The site to be covered on this two-component response regulator from Leeuwenhoekiella posed a problem of mixed chemistry. Methionine, phenylalanine and aliphatic side chains lay on a helical face and a neighboring loop, interspersed with lysine, arginine and glutamate. A binder had to bury the greasy parts while leaving the charged groups with either water or a partner.

The target sequence was: MNLKPIKVMLVDDQKMANFITRKLIEVTGFSTEVVDYTVPQEALLDLSNTNPDLIFLDLNMPEVNGWQFLEVLTEKQNQTQVVIVTSSTSIHDKEKAQKYAQVIDFLEKPLTKNTILSLKSKLDLAG

The starting design was a three-helix minibinder of 64 residues: MFMTDEERLEYVEKKFVDEGKLKDPEDKKAVKEFIKRISKNPKRKENLEELRVLLEIIVELEKQ

This is the structural model for those sequences.
């Protein structure tokens, strides 16, 4: 059985949020290649070098919020799949997320083991 | 077995910081800062939810 490797980028201004998500990814076997950023501008500059398959993206970040991040992806014609991860969801945010085709899921923090396993199953990842 | 929130926090520190499960010094710093934050605001829901997830991660790491 051949596993498709997946490179994951985490973008969240809170270091602890990135730590939790990275550890959940580790313990579930979701991915073995994870890069994280607390500064969204740096993540955007590194896109061509990192070339992630999936981005976990926080909405509420200072200076460049998650919506602005998505707009830059669109401007760069970058179609990397995005999972939005946010502390609080509103119907407006959920409806807005649906307007971005590259957003494949909309999840509330904190992520849990079961959340990651559900996403893994949805993406047909082995292991 | 029920643990108080204080006991859970001590356990998280023991497993992640004291026992060397975290190789990255920045990860150790992040966990130590979390411990400080929750100690100052122990009833904040977001802190308790994160503590709960950290305990879940420890359980899974010990299975491996």
């Amino acid at each position: 059985m051949n596993l498709k490797p997946i490179k994951v980028m985490l973008v969240d201004d809170q270091k602890m949020a990135n730590f939790i998500t990275r550890k959940l990814i580790e313990v579930t076997g979701f991915s073995t290649e994870v890069v994280d950023y607390t500064v969204p501008q740096e993540a955007l500059l590194d896109l061509s070098n990192t070339n992630p398959d999936l981005i976990f993206l926080d909405l509420n970040m200072p200076e460049v919020n998650g919506w602005q991040f998505l707009e830059v992806l669109t401007e760069k014609q970058n179609q990397t799949q995005v999972v939005i991860v946010t502390s609080s969801t509103s119907i407006h945010d959920k409806e807005k997320a649906q307007k971005y085709a590259q957003v494949i899921d909309f999840l509330e923090k904190p992520l849990t083991k079961n959340t990651i396993l559900s996403l893994k199953s949805k993406l047909d990842l082995a292991g | 077995m029920f643990m108080t929130d204080e006991e859970r926090l001590e356990y998280v520190e023991k497993k992640f910081v004291d026992e060397g499960k975290l190789k990255d010094p920045e990860d150790k710093k992040a966990v130590k800062e979390f411990i400080k934050r929750i100690s100052k605001n122990p009833k904040r829901k977001e802190n308790l939810e994160e503590l709960r997830v950290l305990l879940e991660i420890i359980v899974e790491l010990e299975k491996q």

All the structures and binding effects described here were computed, and none was measured. A script chose the mutations, always in the binder, and each variant was compared with its parent, the best design up to that point.

The first variant combined D27Q, E49D and V53F. D27 had touched the target's F19 and formed a salt bridge with its R22, E49 had rested on target P110, and V53 had sat against target L24 and P110. The set was expected to weaken binding greatly. The complex could no longer be placed reliably, so there were no new contacts to read. A phenyl ring may have been too big for the valine's space, although the loss of D27's charge or the shortening of E49 could also have contributed.

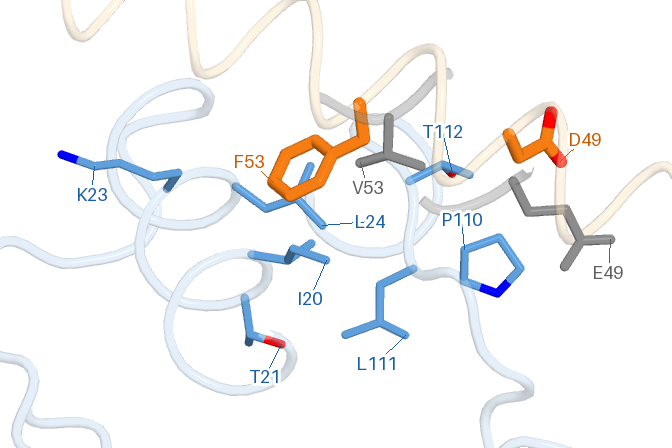
V53F and E49D near target I20, L24 and P110, with old side chains in gray, new ones in orange and target residues in blue. Here and below, any dashes link polar atoms that lie close in one sampled model; the text counts only contacts that most of the models share.

Next came F16W, E56I and E60D. In helix 1, F16 had touched target F19. In helix 3, E56 had lain against target K113, while E60 had formed a salt bridge with that lysine and touched target V27. With these mutations, the binder likely ranked far below the parent. W16 reached target K23 as well as F19, and D60 kept the glutamate's contacts, but I56 lost hold of the target. Removing an acid beside K113 was one plausible cost, though the three changes could not be separated.

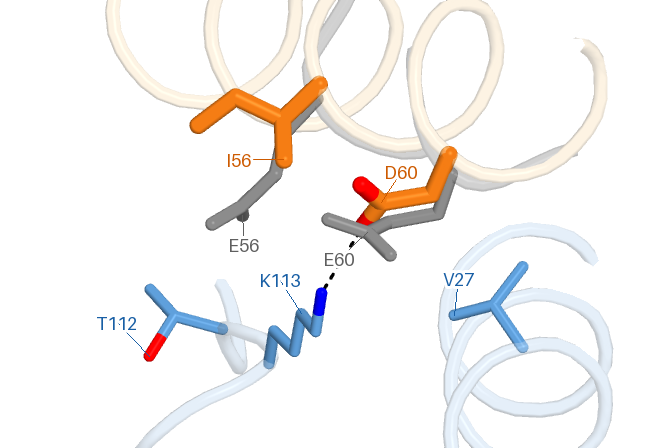
E60D and E56I with target V27, T112 and K113.

F16L, R37S and E49K changed the phenylalanine next to target F19, an arginine that only grazed target M16, and the glutamate on target P110. It seemed from the prediction that this variant bound about as strongly as the parent, and the starting design stayed. L16 and S37 made no lasting contact, while K49 still lay on P110. The contacts of F16 and R37 were apparently dispensable, unless the lysine made up for them.

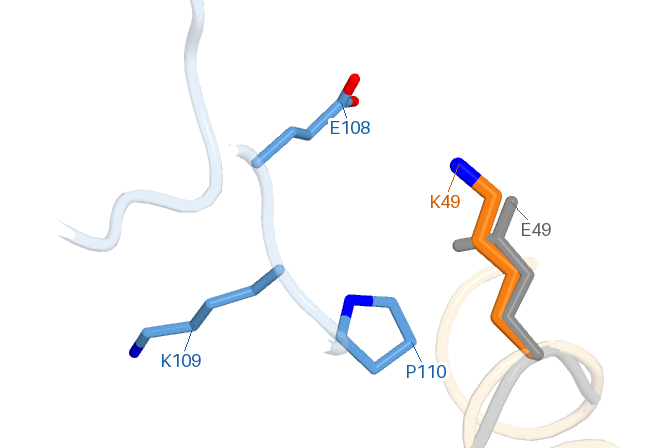
E49K beside target E108, K109 and P110.

K21L and V31I involved a loop lysine that had no regular contact with the target and a helix 2 valine that touched target F19. Our calculations indicated that the pair favored complex formation, and this variant became the parent. I31 still met F19, and L21 stayed off the target. Isoleucine keeps valine's branched shape and adds one carbon, which may have made a snugger fit against the ring, but an indirect contribution from L21 was also possible.

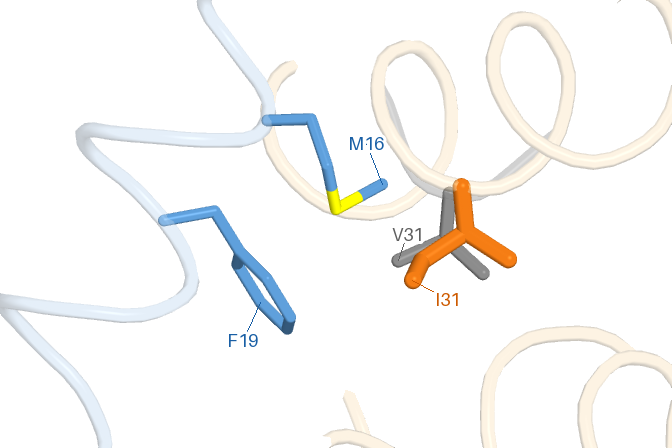
V31I with target M16 and F19.

E33K and E46D acted at the periphery, where E33 had brushed target K15 and E46 had made no consistent contact. They were expected to weaken binding. Neither new side chain engaged the target. A positive charge near K15 may have been unwelcome, and aspartate supports a helix less well than glutamate does, so either mutation could have been responsible.

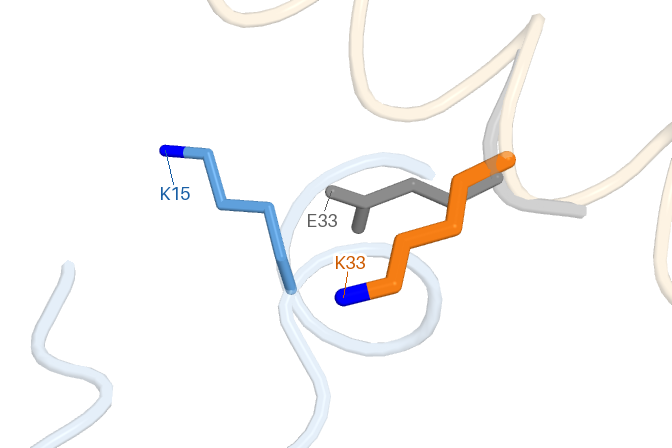
E33K near target K15.

L22F and E26F put aromatic rings in place of a loop leucine that touched target F19 and a glutamate that formed a salt bridge with target K15. With them, the binder likely ranked far below the parent. F22 lay against target K23 instead of F19, and F26 found no partner. Elsewhere, the binder's A30 picked up F19, but D27 lost its bridge to target R22 and I57 lost target I20. The rings seemed to have cost charge pairing and disturbed the fit around F19.

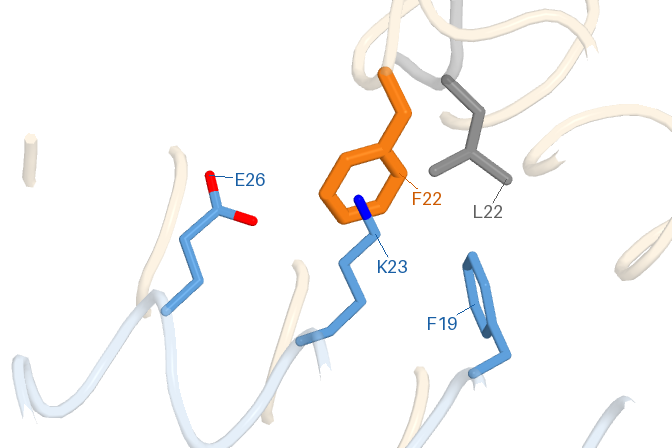
L22F with target F19, K23 and E26.

E49W enlarged the residue on target P110, and the accompanying L61V shortened the leucine on target V27. In the model, this variant seemed to bind much less strongly than the parent. W49 remained on P110, while V61 hardly reached V27. Valine is both shorter than leucine and less comfortable in a helix, so it may have loosened that end of the interface. The tryptophan's share was unknown.

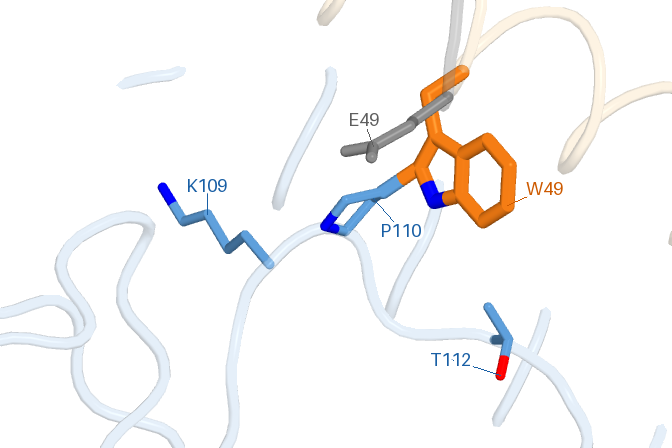
E49W beside target K109, P110 and T112.

Another variant carried F16L, E46D and E50H. F16 had been next to target F19, E46 had been clear of the target, and E50 had lain across target I20 and P110. Our calculations indicated that the set strongly disfavored complex formation. L16 lost F19, D46 made no contact, and H50 kept the glutamate's neighbors. The contacts did little to explain so large a drop. F16L had been tolerated in other company, which cast more suspicion on the two helix 3 mutations.

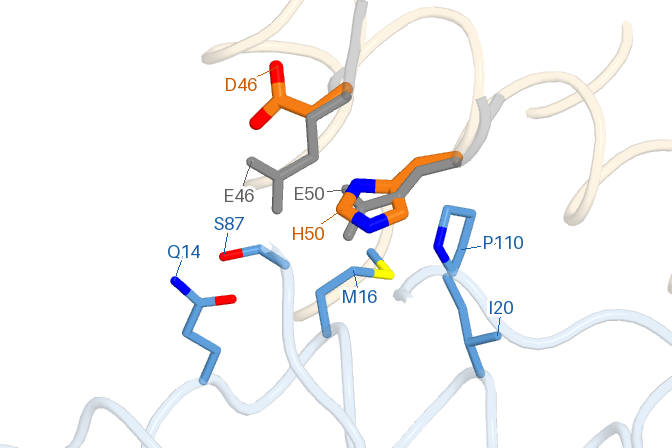
E50H and E46D with target Q14, M16, I20 and P110.

E46S and V53Y changed the noncontacting glutamate and the valine lodged against target L24 and P110. They were expected to weaken binding severely. Once again the model gave no trustworthy arrangement of the two chains. Both variants with an aromatic ring at position 53 had now behaved this way, suggesting that the space was too tight for one, although neither mutation was tested alone.

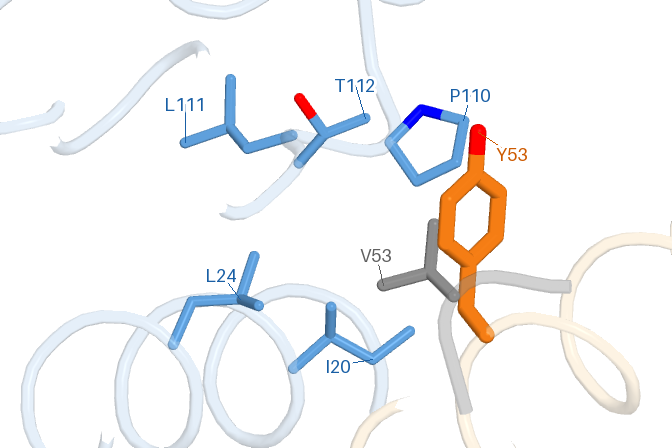
V53Y among target I20, L24, P110 and L111.

E33L and E56R replaced two lightly engaged glutamates, one skimming target K15 and the other target T112 and K113. With these mutations, the binder likely ranked well below the parent. Neither new residue held a contact, and the binder's V53 slipped away from target L24. Each mutation removed an acid near a target lysine, and R56 added a like charge. Together with the earlier results for E33K and E56I, this hinted that the acids mattered more than their faint contacts suggested.

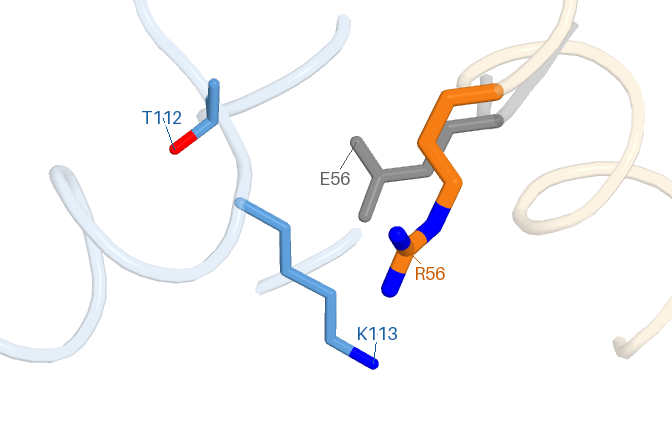
E56R near target T112 and K113.

E46D was then paired with E49F, again changing one glutamate that was off the target and one that rested on its P110. The variant was predicted to bind less strongly than the parent. F49 stayed on the proline and D46 made no contact. Aromatic rings often stack well on proline, but no net benefit appeared here. Since every variant containing E46D had fallen behind, the ring was not necessarily the cause.

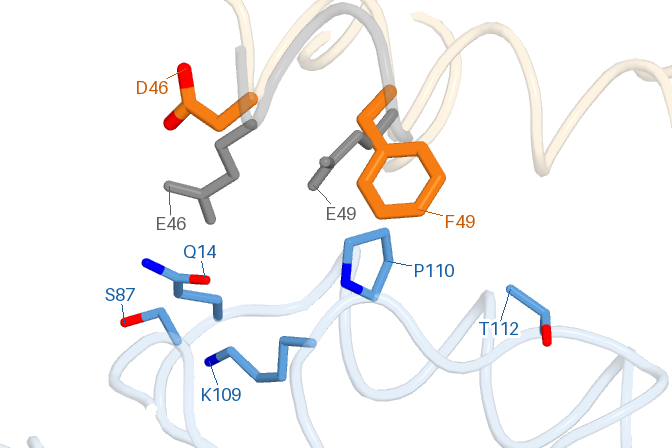
E49F and E46D with target Q14, S87, K109 and P110.

K28I, K32Q and E49K altered two helix 2 lysines that did not engage the target, along with the glutamate on target P110. Our calculations indicated that they favored complex formation, and all three were carried forward. I28 and Q32 stayed off the target, and K49 kept the proline contact. A lysine can lay its methylenes on P110 while offering a positive charge to nearby target E108, which may have helped. However, E49K had also appeared in a neutral variant, so it could not take sole credit.

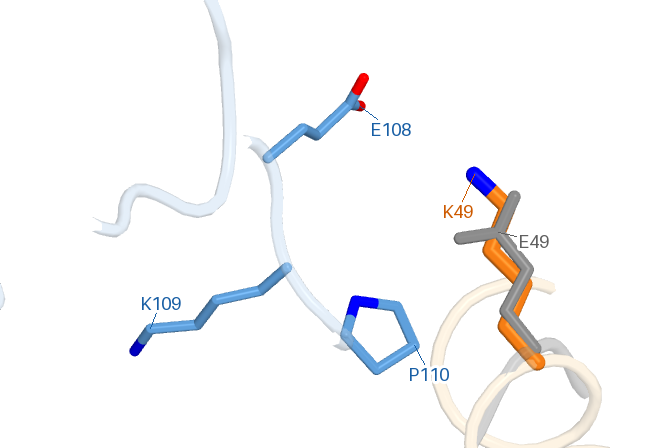
E49K with target E108, K109 and P110.

L22Y and I57L changed the loop leucine on target F19 and the isoleucine that spanned target I20, K23 and L24. They were expected to weaken binding substantially. Y22 left F19, touched target K23 and formed a hydrogen bond to target R22. L57 traded I20 for target V27, and the binder's L54 also lost F19. The new hydrogen bond apparently could not pay for the disturbed hydrophobic center, and both rings tried at position 22 had now moved off F19.

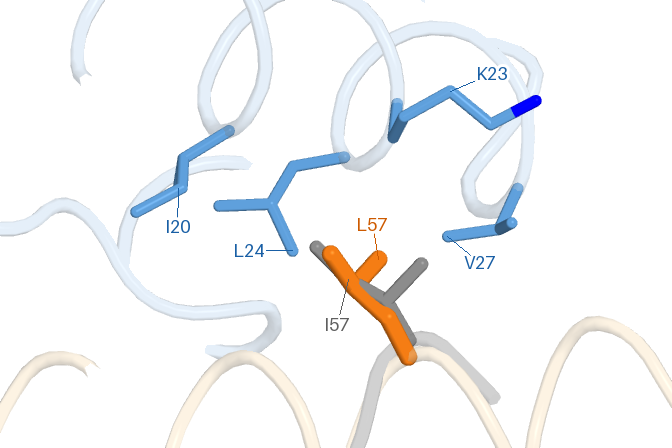
I57L with target I20, K23, L24 and V27.

L54M and L61V replaced the helix 3 leucines that met target F19 and V27, respectively. With this pair, the binder likely ranked far below the parent. M54 kept F19, but V61 again only skimmed V27. The same weakened contact in two poorly ranked variants pointed toward L61V, though the more flexible methionine may have carried its own cost.

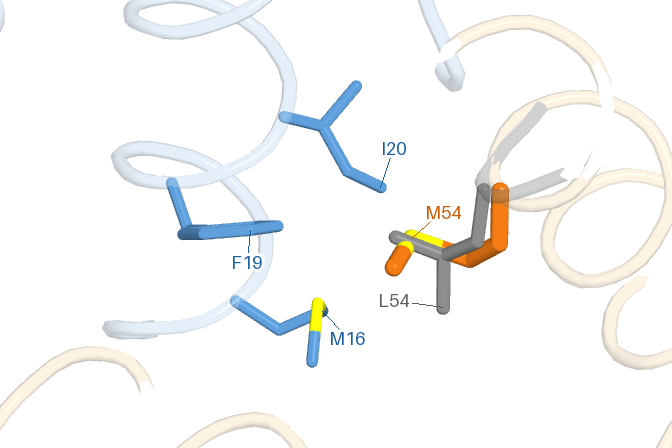
L54M with target M16, F19 and I20.

F2N and A30I changed an N-terminal phenylalanine with no regular target contact and a helix 2 alanine that just reached target K15 and M16. The prediction suggested that this variant bound more strongly than the parent, which it replaced. I30 settled against target K15, M16 and F19, and the binder's L54 regained contact with M16. N2 remained off the interface. The isoleucine probably filled space that alanine had left empty, although it was not tested without F2N.

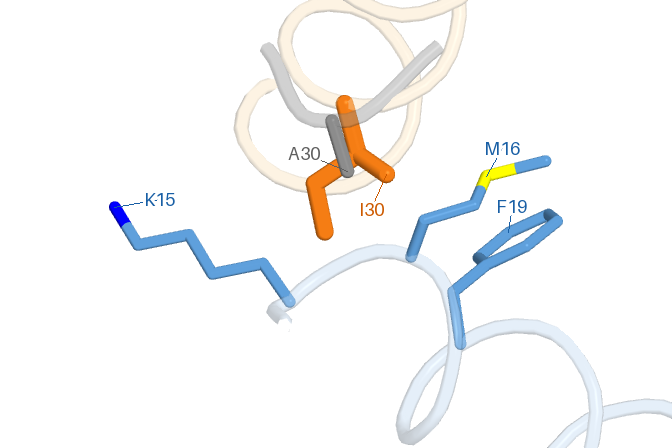
A30I with target K15, M16 and F19.

M1S, D27E and K29R involved two noncontacting residues and the aspartate that, in this parent, touched target F19 and formed salt bridges with target R22 and K23. Our calculations indicated that the set was about neutral toward complex formation, so the parent was kept. E27 retained F19 and K23 but lost the R22 bridge, while S1 and R29 stayed clear of the target. Either acid seemed able to serve here.

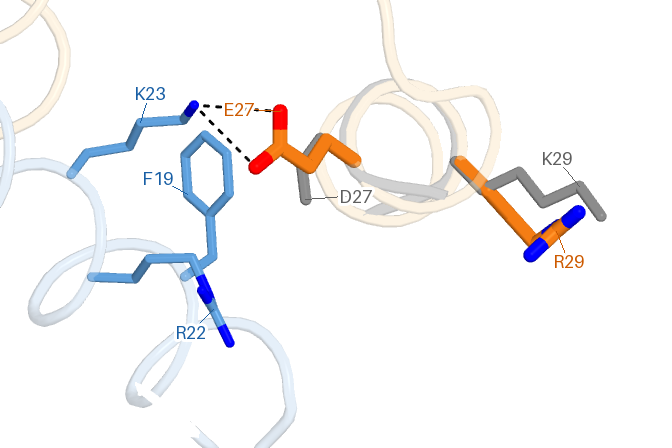
D27E and K29R with target F19, R22 and K23.

The best design overall therefore carried F2N, K21L, K28I, A30I, V31I, K32Q and E49K. It was predicted to bind far better than the starting design, with a confidently modelled interface in which K49 formed a salt bridge with target E108.

Its sequence was: MNMTDEERLEYVEKKFVDEGLLKDPEDIKIIQEFIKRISKNPKRKENLKELRVLLEIIVELEKQ

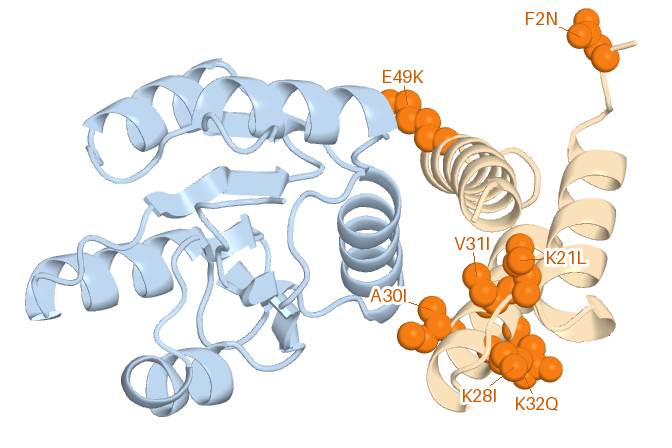
The whole final complex, with the target in pale blue, the binder in pale orange and the side chains that differ from the start as orange spheres.

Taken together, the predictions favored a close, mostly aliphatic cover for the target's hydrophobic face. The binder's L22, I30, I31 and L54 surrounded target F19, with I30, F34 and L54 on target M16. Along helix 3, E50 lay over target I20 and P110, a compact V53 and I57 met target L24, and a full-length leucine at 61 reached target V27. Around that core, the favored charges complemented the target: an acid at 27 for its R22 and K23, glutamates at 56 and 60 by its K113, glutamates at 26 and 33 toward its K15, and lysine at 49 for its E108.

The changes to avoid, with the caution that all were tried in combination, were aromatic rings at binder positions 22 and 53, valine at 61, aspartate at 46, and the removal of acids near the target's lysines. Added bulk fared best in the models where an isoleucine replaced a smaller residue facing target F19.